Client: The target is a DUF4178 domain-containing protein from Bacteroidota. The site mixes acidic side chains with aromatic and aliphatic ones, so how does a binder cover the greasy parts without stranding charges away from water?

The target sequence is: MIKENILVSHNQIIIRSIPFDLEKQTWTEKDIEDGVIWNKDYIVLDPLVDDSFGCWFFINKTDKVEISPDSIRAAVFPFEVLNYDDFSINTVAESIKLYRDLKVDEISEKEKGKYYPLNKIETINFEPGSYSLLYEVCLGKPEQDISEEEVYYRFTFVRDDNPIFKVLKEDEYGWNFETNLNLETKKLENVNSQ

The starting minibinder, 89 residues long, is: GLVVRVEQAGEHVFVVRVSENDDPATERVVIIRIFKNPRGEKRAAAWIVLPEGVVPPNNIYPGVPDDPDELYEFLRDVALEELEEYDAQ

This is the structural model for those sequences.
């Protein structure tokens, strides 16, 4: 299990297994209402939070989809792990690289400065293929010995040959996922054309 | 003078169009979503729609009114504030 403290800002959390692509991060009215821009290899989530804040991300690979006790919003997304070099969970400012068992000493001394301040290299063994990605917004105590509840996030990958969209926990103003989310790459829509 | 038009585009999504004298060449568009943060407090986030792309939220606004008439005034104020801040950058 990977545990990282990261800055969330600009109402965006990105899970991708392909290179950064600004076009896949361009919100339409429908995406804003849904709270997600979904592509099978590039997901942008609106975390529905206040301004920028540092919080804990918990990243795990498990055998089953199971909501944690602190979960207040939860959904399952189909996700494909395609390219290890690009497999990451990002915010606007920071990135958590989800490389297959890459050791830090495989990175040159010159390159280490590029990764440690902003990009962290973690060790979870991910096979390429299809997954159910369980995304949870949590309110609770992500660390021992803290007095106040904190907002934090869980990302759980479950190998799944036939992943489906499913909203597991929602509230009135939370995610408004339609049951038939398009599994293919969406085209950008110009709001001014309406 | 400034003309501001508010249209509800979804259950919690509003489109605010701002122009000078209803001139289409001056029209600017802001999409606003009302949501609750993880602690259950109502908030507003704004996306600025430009020809070259959509600018994601930079500010989150508290104080979302329950009254529909007050809500429309609030949405107008959020859109104008976001456009003003964007232009000042």
């Amino acid at each position: 299990m990977i545990k990282e403290n990261i800055l969330v800002s600009h109402n965006q959390i990105i899970i991708r297994s392909i290179p950064f692509d600004l076009e896949k991060q361009t919100w339409t009215e429908k995406d804003i209402e849904d709270g997600v821009i979904w592509n099978k290899d590039y997901i942008v989530l609106d975390p529905l939070v206040d301004d920028s804040f540092g919080c804990w991300f918990f990243i795990n690979k498990t055998d089953k989809v199971e909501i944690s006790p602190d979960s207040i919003r939860a959904a399952v997304f189909p996700f494909e792990v395609l390219n290890y070099d690009d497999f990451s969970i990002n915010t606007v400012a920071e990135s958590i690289k989800l490389y297959r068992d890459l050791k830090v000493d495989e990175i040159s001394e010159k390159e280490k400065g590029k990764y440690y301040p902003l990009n962290k290299i973690e060790t979870i063994n991910f096979e390429p293929g299809s997954y159910s990605l369980l995304y949870e917004v949590c309110l609770g105590k992500p660390e021992q010995d803290i007095s106040e509840e904190e907002v934090y996030y869980r990302f759980t990958f479950v190998r799944d040959d036939n992943p489906i969209f499913k909203v597991l926990k929602e509230d009135e103003y939370g995610w408004n996922f339609e049951t038939n989310l398009n599994l293919e790459t969406k085209k950008l829509e110009n709001v001014n054309s309406q | 003078g400034l003309v501001v038009r508010v249209e509800q585009a979804g259950e919690h999504v509003f489109v605010v169009r701002v122009s000078e004298n209803d001139d289409p060449a001056t029209e600017r568009v802001v999409i606003i979503r009302i949501f609750k943060n993880p602690r259950g407090e109502k908030r507003a986030a704004a996306w600025i729609v430009l020809p070259e792309g959509v600018v994601p939220p930079n500010n989150i606004y508290p104080g979302v009114p329950d009254d529909p008439d007050e809500l429309y005034e609030f949405l107008r104020d959020v859109a104008l504030e976001e456009l003003e801040e964007y232009d000042a950058q």

Consultant: We can judge by comparing each candidate with the parent, the best design up to that point. All structures and mutation effects here are inferred from computer predictions, not measured.

Client: Would W47F with N58T count as affinity-maturing?

Consultant: No, the pair is predicted to erode affinity. On binder strand 4, phenylalanine still rests against target W27 and I32, as tryptophan does. In a binder loop, threonine loses the hydrogen bond from N58 to target H10. Either the smaller ring or the missing bond could be responsible.

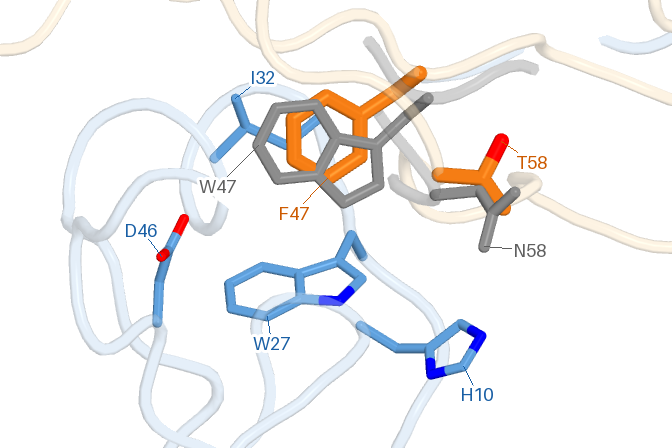
W47F and N58T with target H10, W27, I32 and D46; old side chains are gray, new ones orange and target residues blue. The close-ups each come from a single predicted structure, whose polar contacts are dashed; some don't hold up in repeat predictions, and the text doesn't count them.

Client: Is binding diminished with W47Y and P68I?

Consultant: Yes, predicted binding is diminished. Tyrosine keeps contact with target W27 and I32, while position 68, in the binder's helix, has no consistent target contact before or after. Tyrosine may cover the patch less well, but the helix mutation could also contribute.

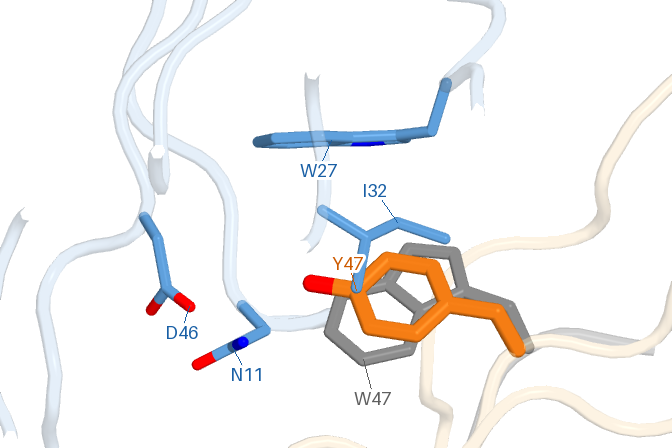
W47Y with target N11, W27, I32 and D46.

Client: With H12N and P38Y, does the binder become less sticky?

Consultant: Yes, it is modelled as less sticky. Both are loop positions. Binder H12 hydrogen-bonds to the target's E172 backbone and lies against Y173; asparagine does neither. Binder P38 nestles among target V49, I72 and V151, whereas tyrosine meets L139 and V151. The two effects cannot be separated.

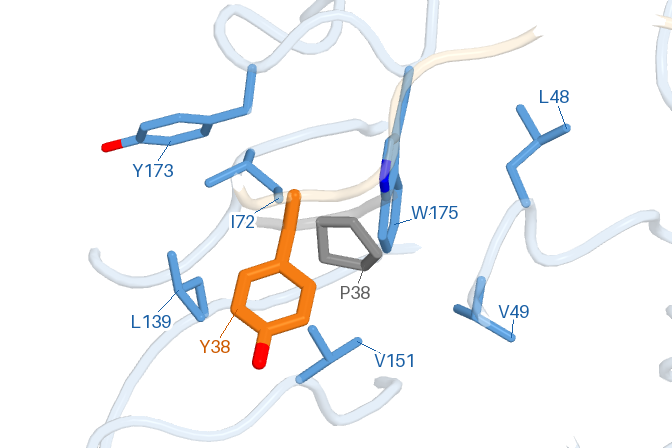
P38Y with target V49, I72, L139 and V151.

Client: Would W47N alone mature affinity?

Consultant: No, predicted affinity falls sharply. The parent's tryptophan covers target W27 and I32, but with asparagine the binder cannot be placed reliably. A small polar amide is probably a poor substitute for a broad ring on this hydrophobic patch.

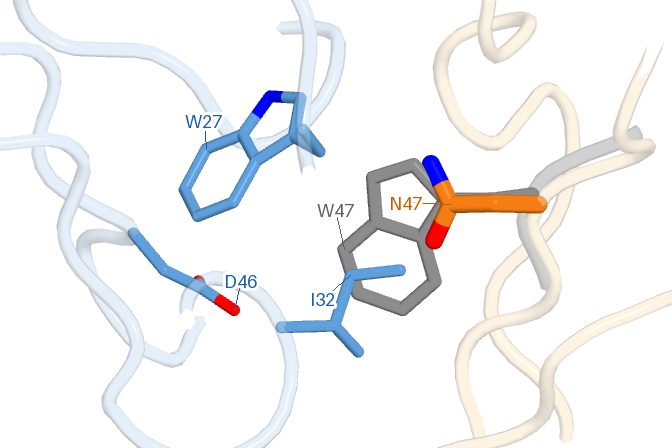
W47N with target W27, I32 and D46.

Client: Do R33Y and R39Y diminish binding?

Consultant: Yes, computed binding is diminished. From binder strand 3, R33 hydrogen-bonds to the target backbone at I32, E33, Y173 and G174. Tyrosine touches target I32 and L48 but keeps only the bond to Y173. At binder loop position 39, a bond to the target's E149 backbone gives way to contact with L139 and V151. The thinner hydrogen bonding is a plausible cause, though neither mutation is isolated.

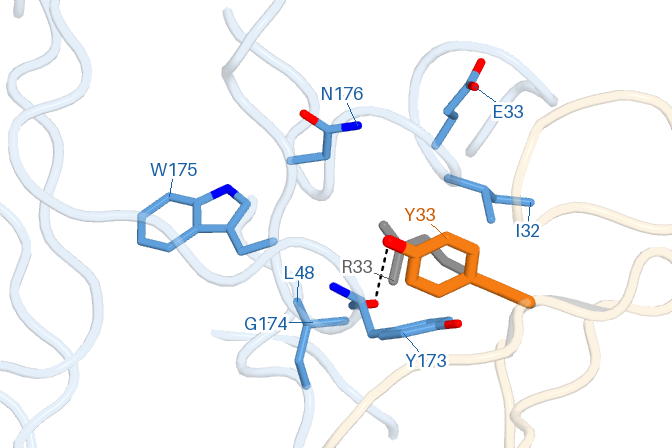
R33Y with target I32, E33, L48, Y173 and G174.

Client: Does R33A make the binder less sticky?

Consultant: Yes, far less sticky in the prediction, which finds no trustworthy bound arrangement. Alanine has no side-chain donors for the target's backbone carbonyls, suggesting that arginine's reach and hydrogen bonds help anchor the binder.

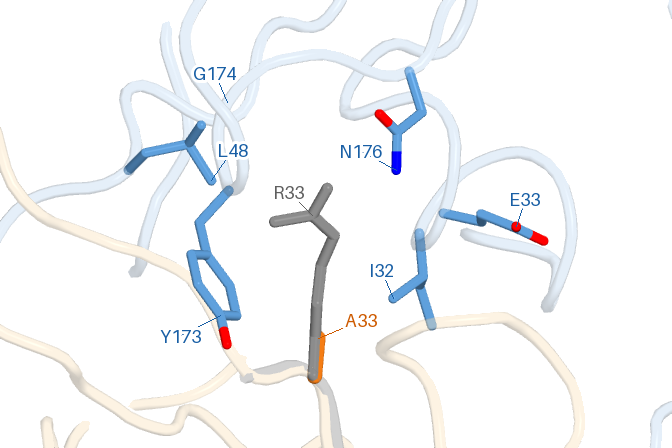
R33A laid onto the parent's pose, with target I32, E33, Y173 and G174.

Client: Is I60L an affinity-maturing change?

Consultant: No, it greatly erodes predicted affinity. Binder loop residue I60 lies against target D50 and D51, and its backbone hydrogen-bonds to D51. Leucine retains only the D50 contact. Moving the side chain's branch point may shift the loop enough to break that bond.

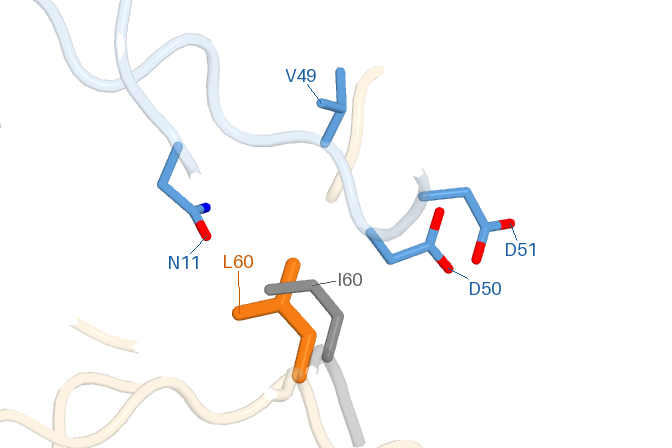
I60L with target N11, V49, D50 and D51.

Client: Is binding diminished in the A9L candidate?

Consultant: Yes, it is expected to weaken. Binder loop residue A9 only grazes target E29 and E33, and leucine finds no lasting partner. Elsewhere, binder P57 and N58 lose packing against target N11 and H10 while other contacts appear. The local contacts offer no clear explanation.

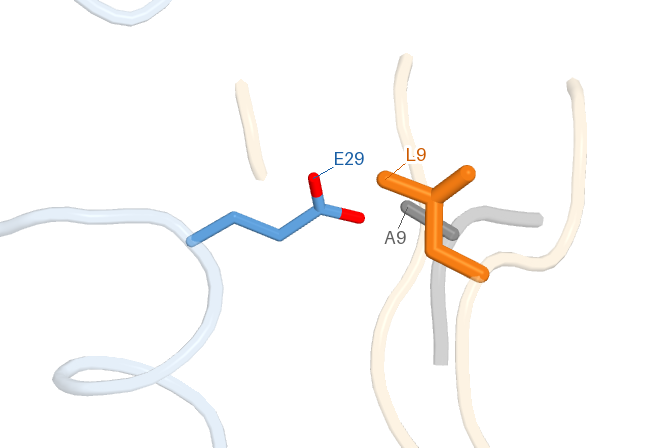
A9L with target E29.

Client: With E27Y and R43T, is the binder less sticky?

Consultant: Yes, it is predicted to be much less sticky. Binder R43, on strand 4, lies against target D50 and forms a salt bridge with it; threonine hardly reaches it. Binder loop position 27 stays out of steady contact either way. The lost charge pair is the likelier cause, though this candidate cannot settle that.

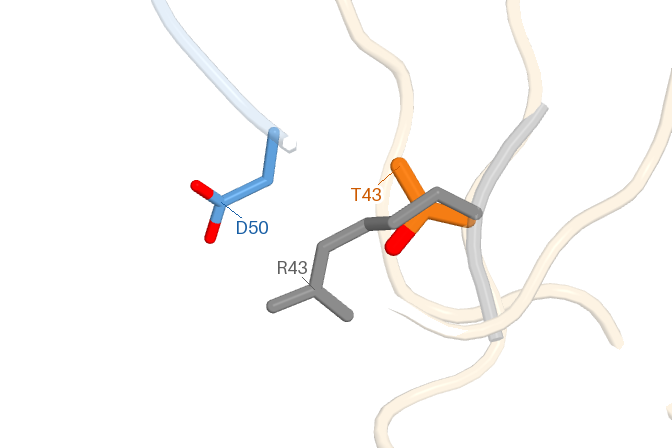
R43T with target D50.

Client: Would R43N by itself mature affinity?

Consultant: No, modelled affinity drops steeply. Asparagine hydrogen-bonds to target D50, but the salt bridge and packing disappear. A neutral hydrogen bond apparently cannot replace a long, positive side chain beside this carboxylate.

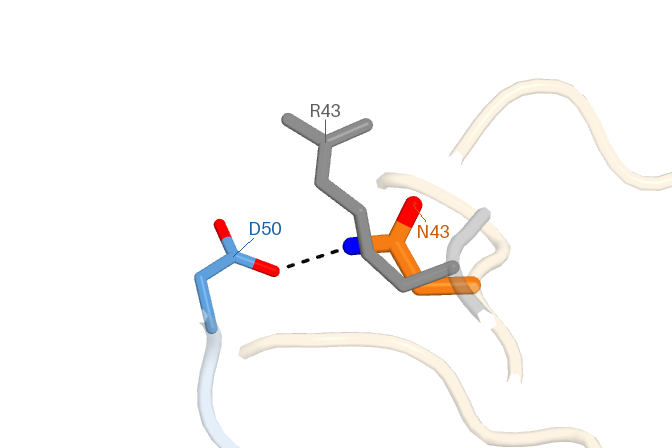
R43N with target D50.

Client: Do V15H and W47M diminish binding?

Consultant: Yes, predicted binding is severely diminished, and no dependable complex emerges. In the parent, V15 on strand 2 brushes target E29, and W47 covers target W27 and I32. Methionine is hydrophobic but lacks a flat ring, which may matter, although histidine could share the blame.

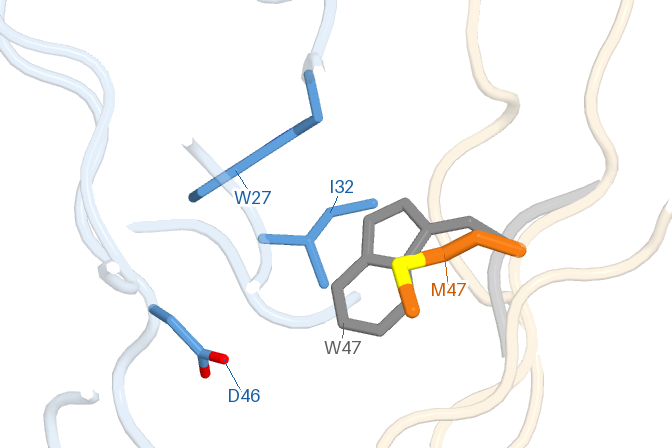
W47M with target W27, I32 and D46.

Client: Does R39M leave the binder less sticky?

Consultant: No, it is computed to be about equally sticky, so the parent stays. Methionine trades arginine's bond to the target's E149 backbone for contact with target L139. Either the exchange is even or this loop position contributes little.

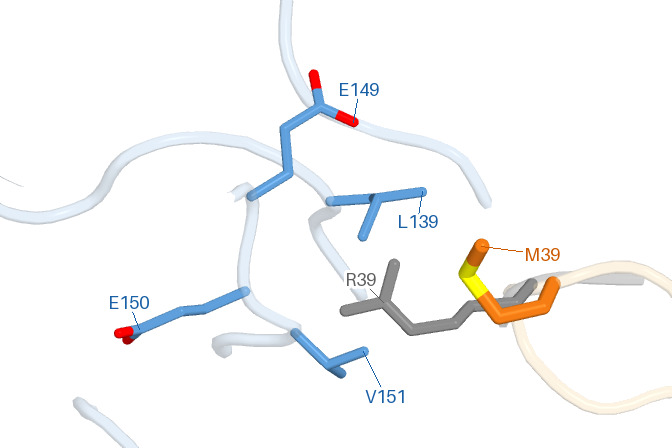
R39M with target L139, E149, E150 and V151.

Client: Would E7R be considered affinity-maturing?

Consultant: Yes, it is predicted to mature affinity. On binder strand 1, E7 has no regular partner, whereas arginine forms a salt bridge with target E29. Binder V15 also settles against E29. Reversing the charge seems to suit this acidic target helix, and E7R joins the parent.

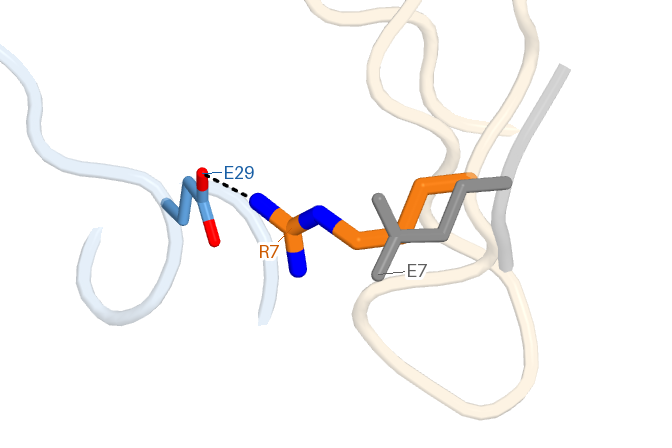
E7R with target E29.

Client: On that parent, does A45K diminish binding?

Consultant: Yes, modelled binding is diminished. On binder strand 4, A45 skims target N11, while lysine hydrogen-bonds to it and forms a salt bridge with target D46. However, binder V54, P56 and N58 lose packing against target W27, Q12 and H10, respectively. Those losses, or the cost of stripping water from lysine, may outweigh the new bonds.

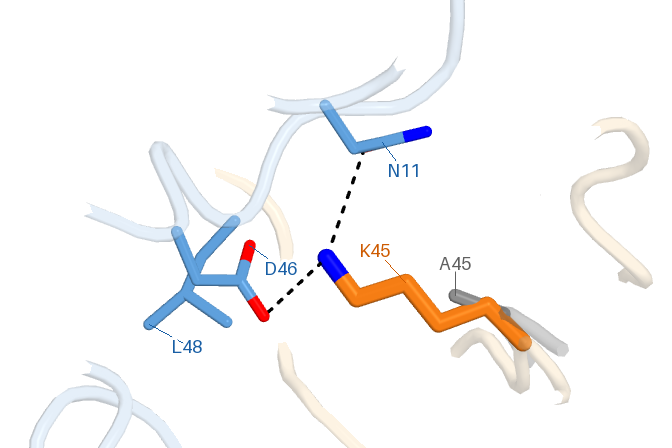
A45K with target N11, D46 and L48.

Client: With E11R and A45K together, does the binder become less sticky?

Consultant: No, it is predicted to become stickier, and both mutations carry forward. Binder loop residue E11 sits near the similarly negative target E172. Arginine instead engages target E33 through a salt bridge and a backbone hydrogen bond, and binder H12's backbone also bonds to E33. Binder K45 again meets target N11 and D46. Since A45K alone is unfavorable, E11R appears to drive the gain, though whether it needs K45 is unknown.

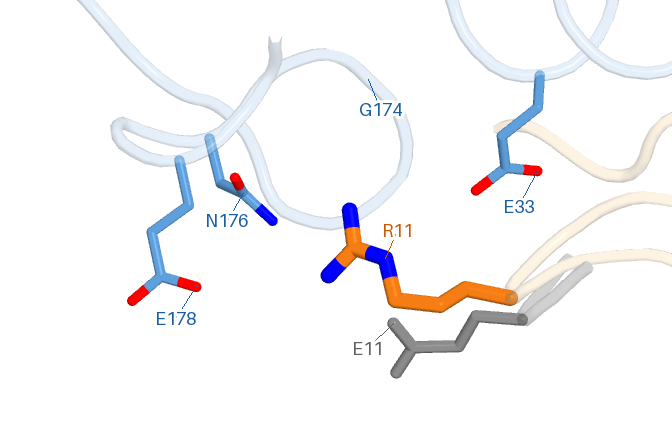
E11R with target E33, G174, N176 and E178.

Client: Would P38E mature affinity?

Consultant: Yes, computed affinity improves, and this candidate becomes the parent. Glutamate keeps proline's contacts with target V49 and V151, gives up I72, and adds a hydrogen bond to the target's D50 backbone. That bond may outweigh repulsion from the nearby D50 carboxylate.

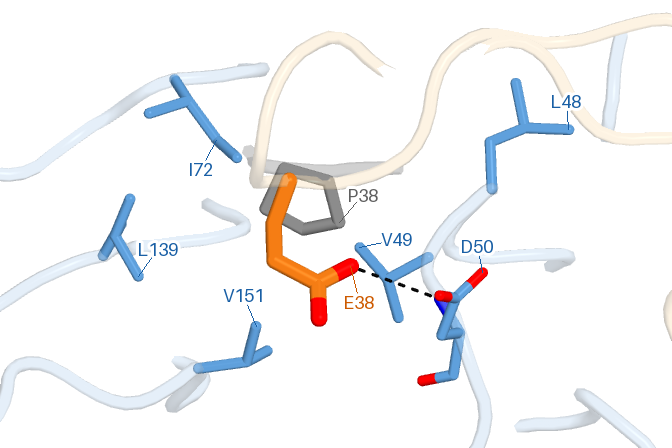
P38E with target V49, D50, I72 and V151.

Client: Is binding diminished with W47S?

Consultant: Yes, predicted binding is greatly diminished. Serine loses tryptophan's contact with target W27 and scarcely reaches I32. The binder shifts, and its V54 leaves target T26. This again suggests that a large ring helps seat the binder.

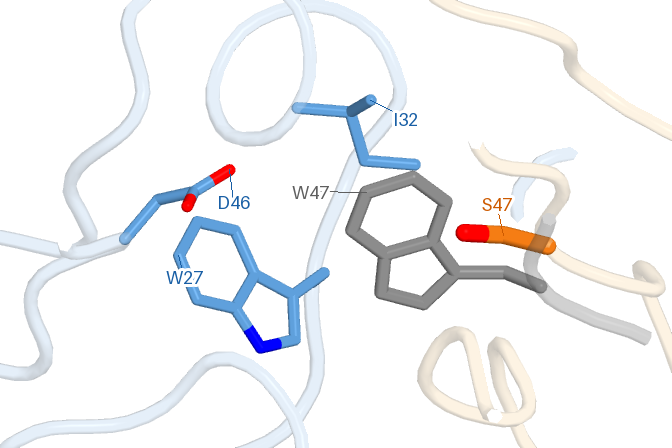
W47S with target W27, I32 and D46.

Client: Do R39K and V54I make the binder less sticky?

Consultant: Yes, it is expected to be less sticky. In this parent, R39 has no persistent target contact, and lysine gains none. On binder strand 5, V54 rests on target T26, whereas isoleucine merely brushes W27. That lost fit could explain the decline, but the mutations are not separated.

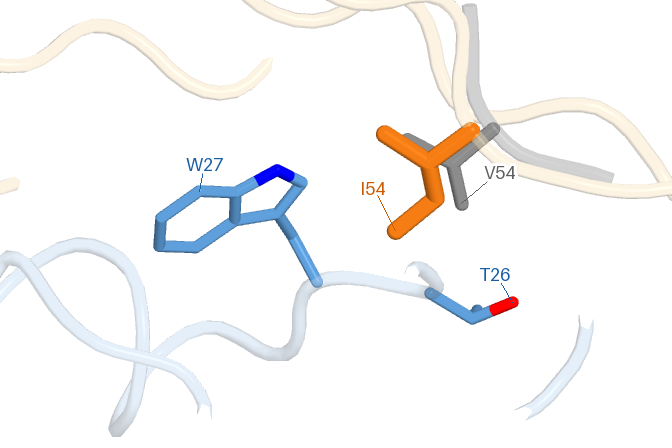
V54I with target T26 and W27.

Client: Which design comes out best overall?

Consultant: The one carrying E7R, E11R, P38E and A45K. Its predicted binding is far better than the starting design's, and its interface is modelled with confidence.

Its sequence is: GLVVRVRQAGRHVFVVRVSENDDPATERVVIIRIFKNERGEKRAKAWIVLPEGVVPPNNIYPGVPDDPDELYEFLRDVALEELEEYDAQ

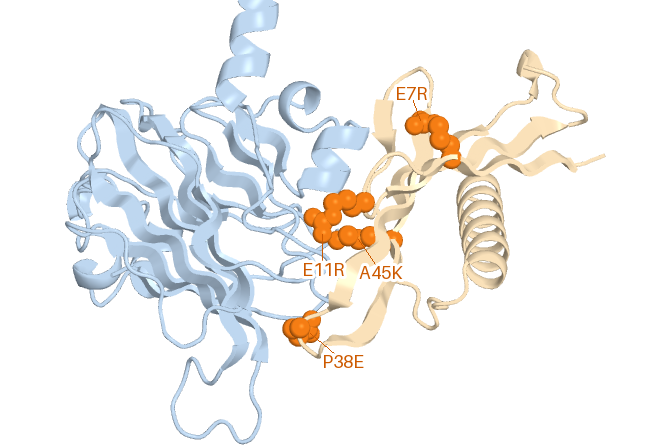
The final complex, with the target pale blue, the binder pale orange and the side chains that differ from the start as orange spheres.

Client: So what does this target want from a binder?

Consultant: The predictions favor a hydrophobic anchor supported by well-placed positive charges. Binder position 47 does best with tryptophan against target W27 and I32. Arginine is preferred at binder 33, for hydrogen bonds to the target backbone, and at 43, for a salt bridge with target D50. Binder 60 favors isoleucine beside that same aspartate. Single substitutions at each of these positions can be very costly.

Around them, the predictions favor arginine over glutamate at binder 7 and 11, facing target E29 and E33, although R11 keeps only its backbone hydrogen bond in the final model. Glutamate suits binder 38, where it can reach the target backbone, and binder 39 tolerates methionine.

They argue against small polar residues at binder 47, shortening the arginines at 33 and 43, and assuming that a conservative swap such as I60L is safe. Nor does every salt bridge help: A45K alone adds one yet lowers predicted affinity, so judge each new bond alongside the packing lost elsewhere.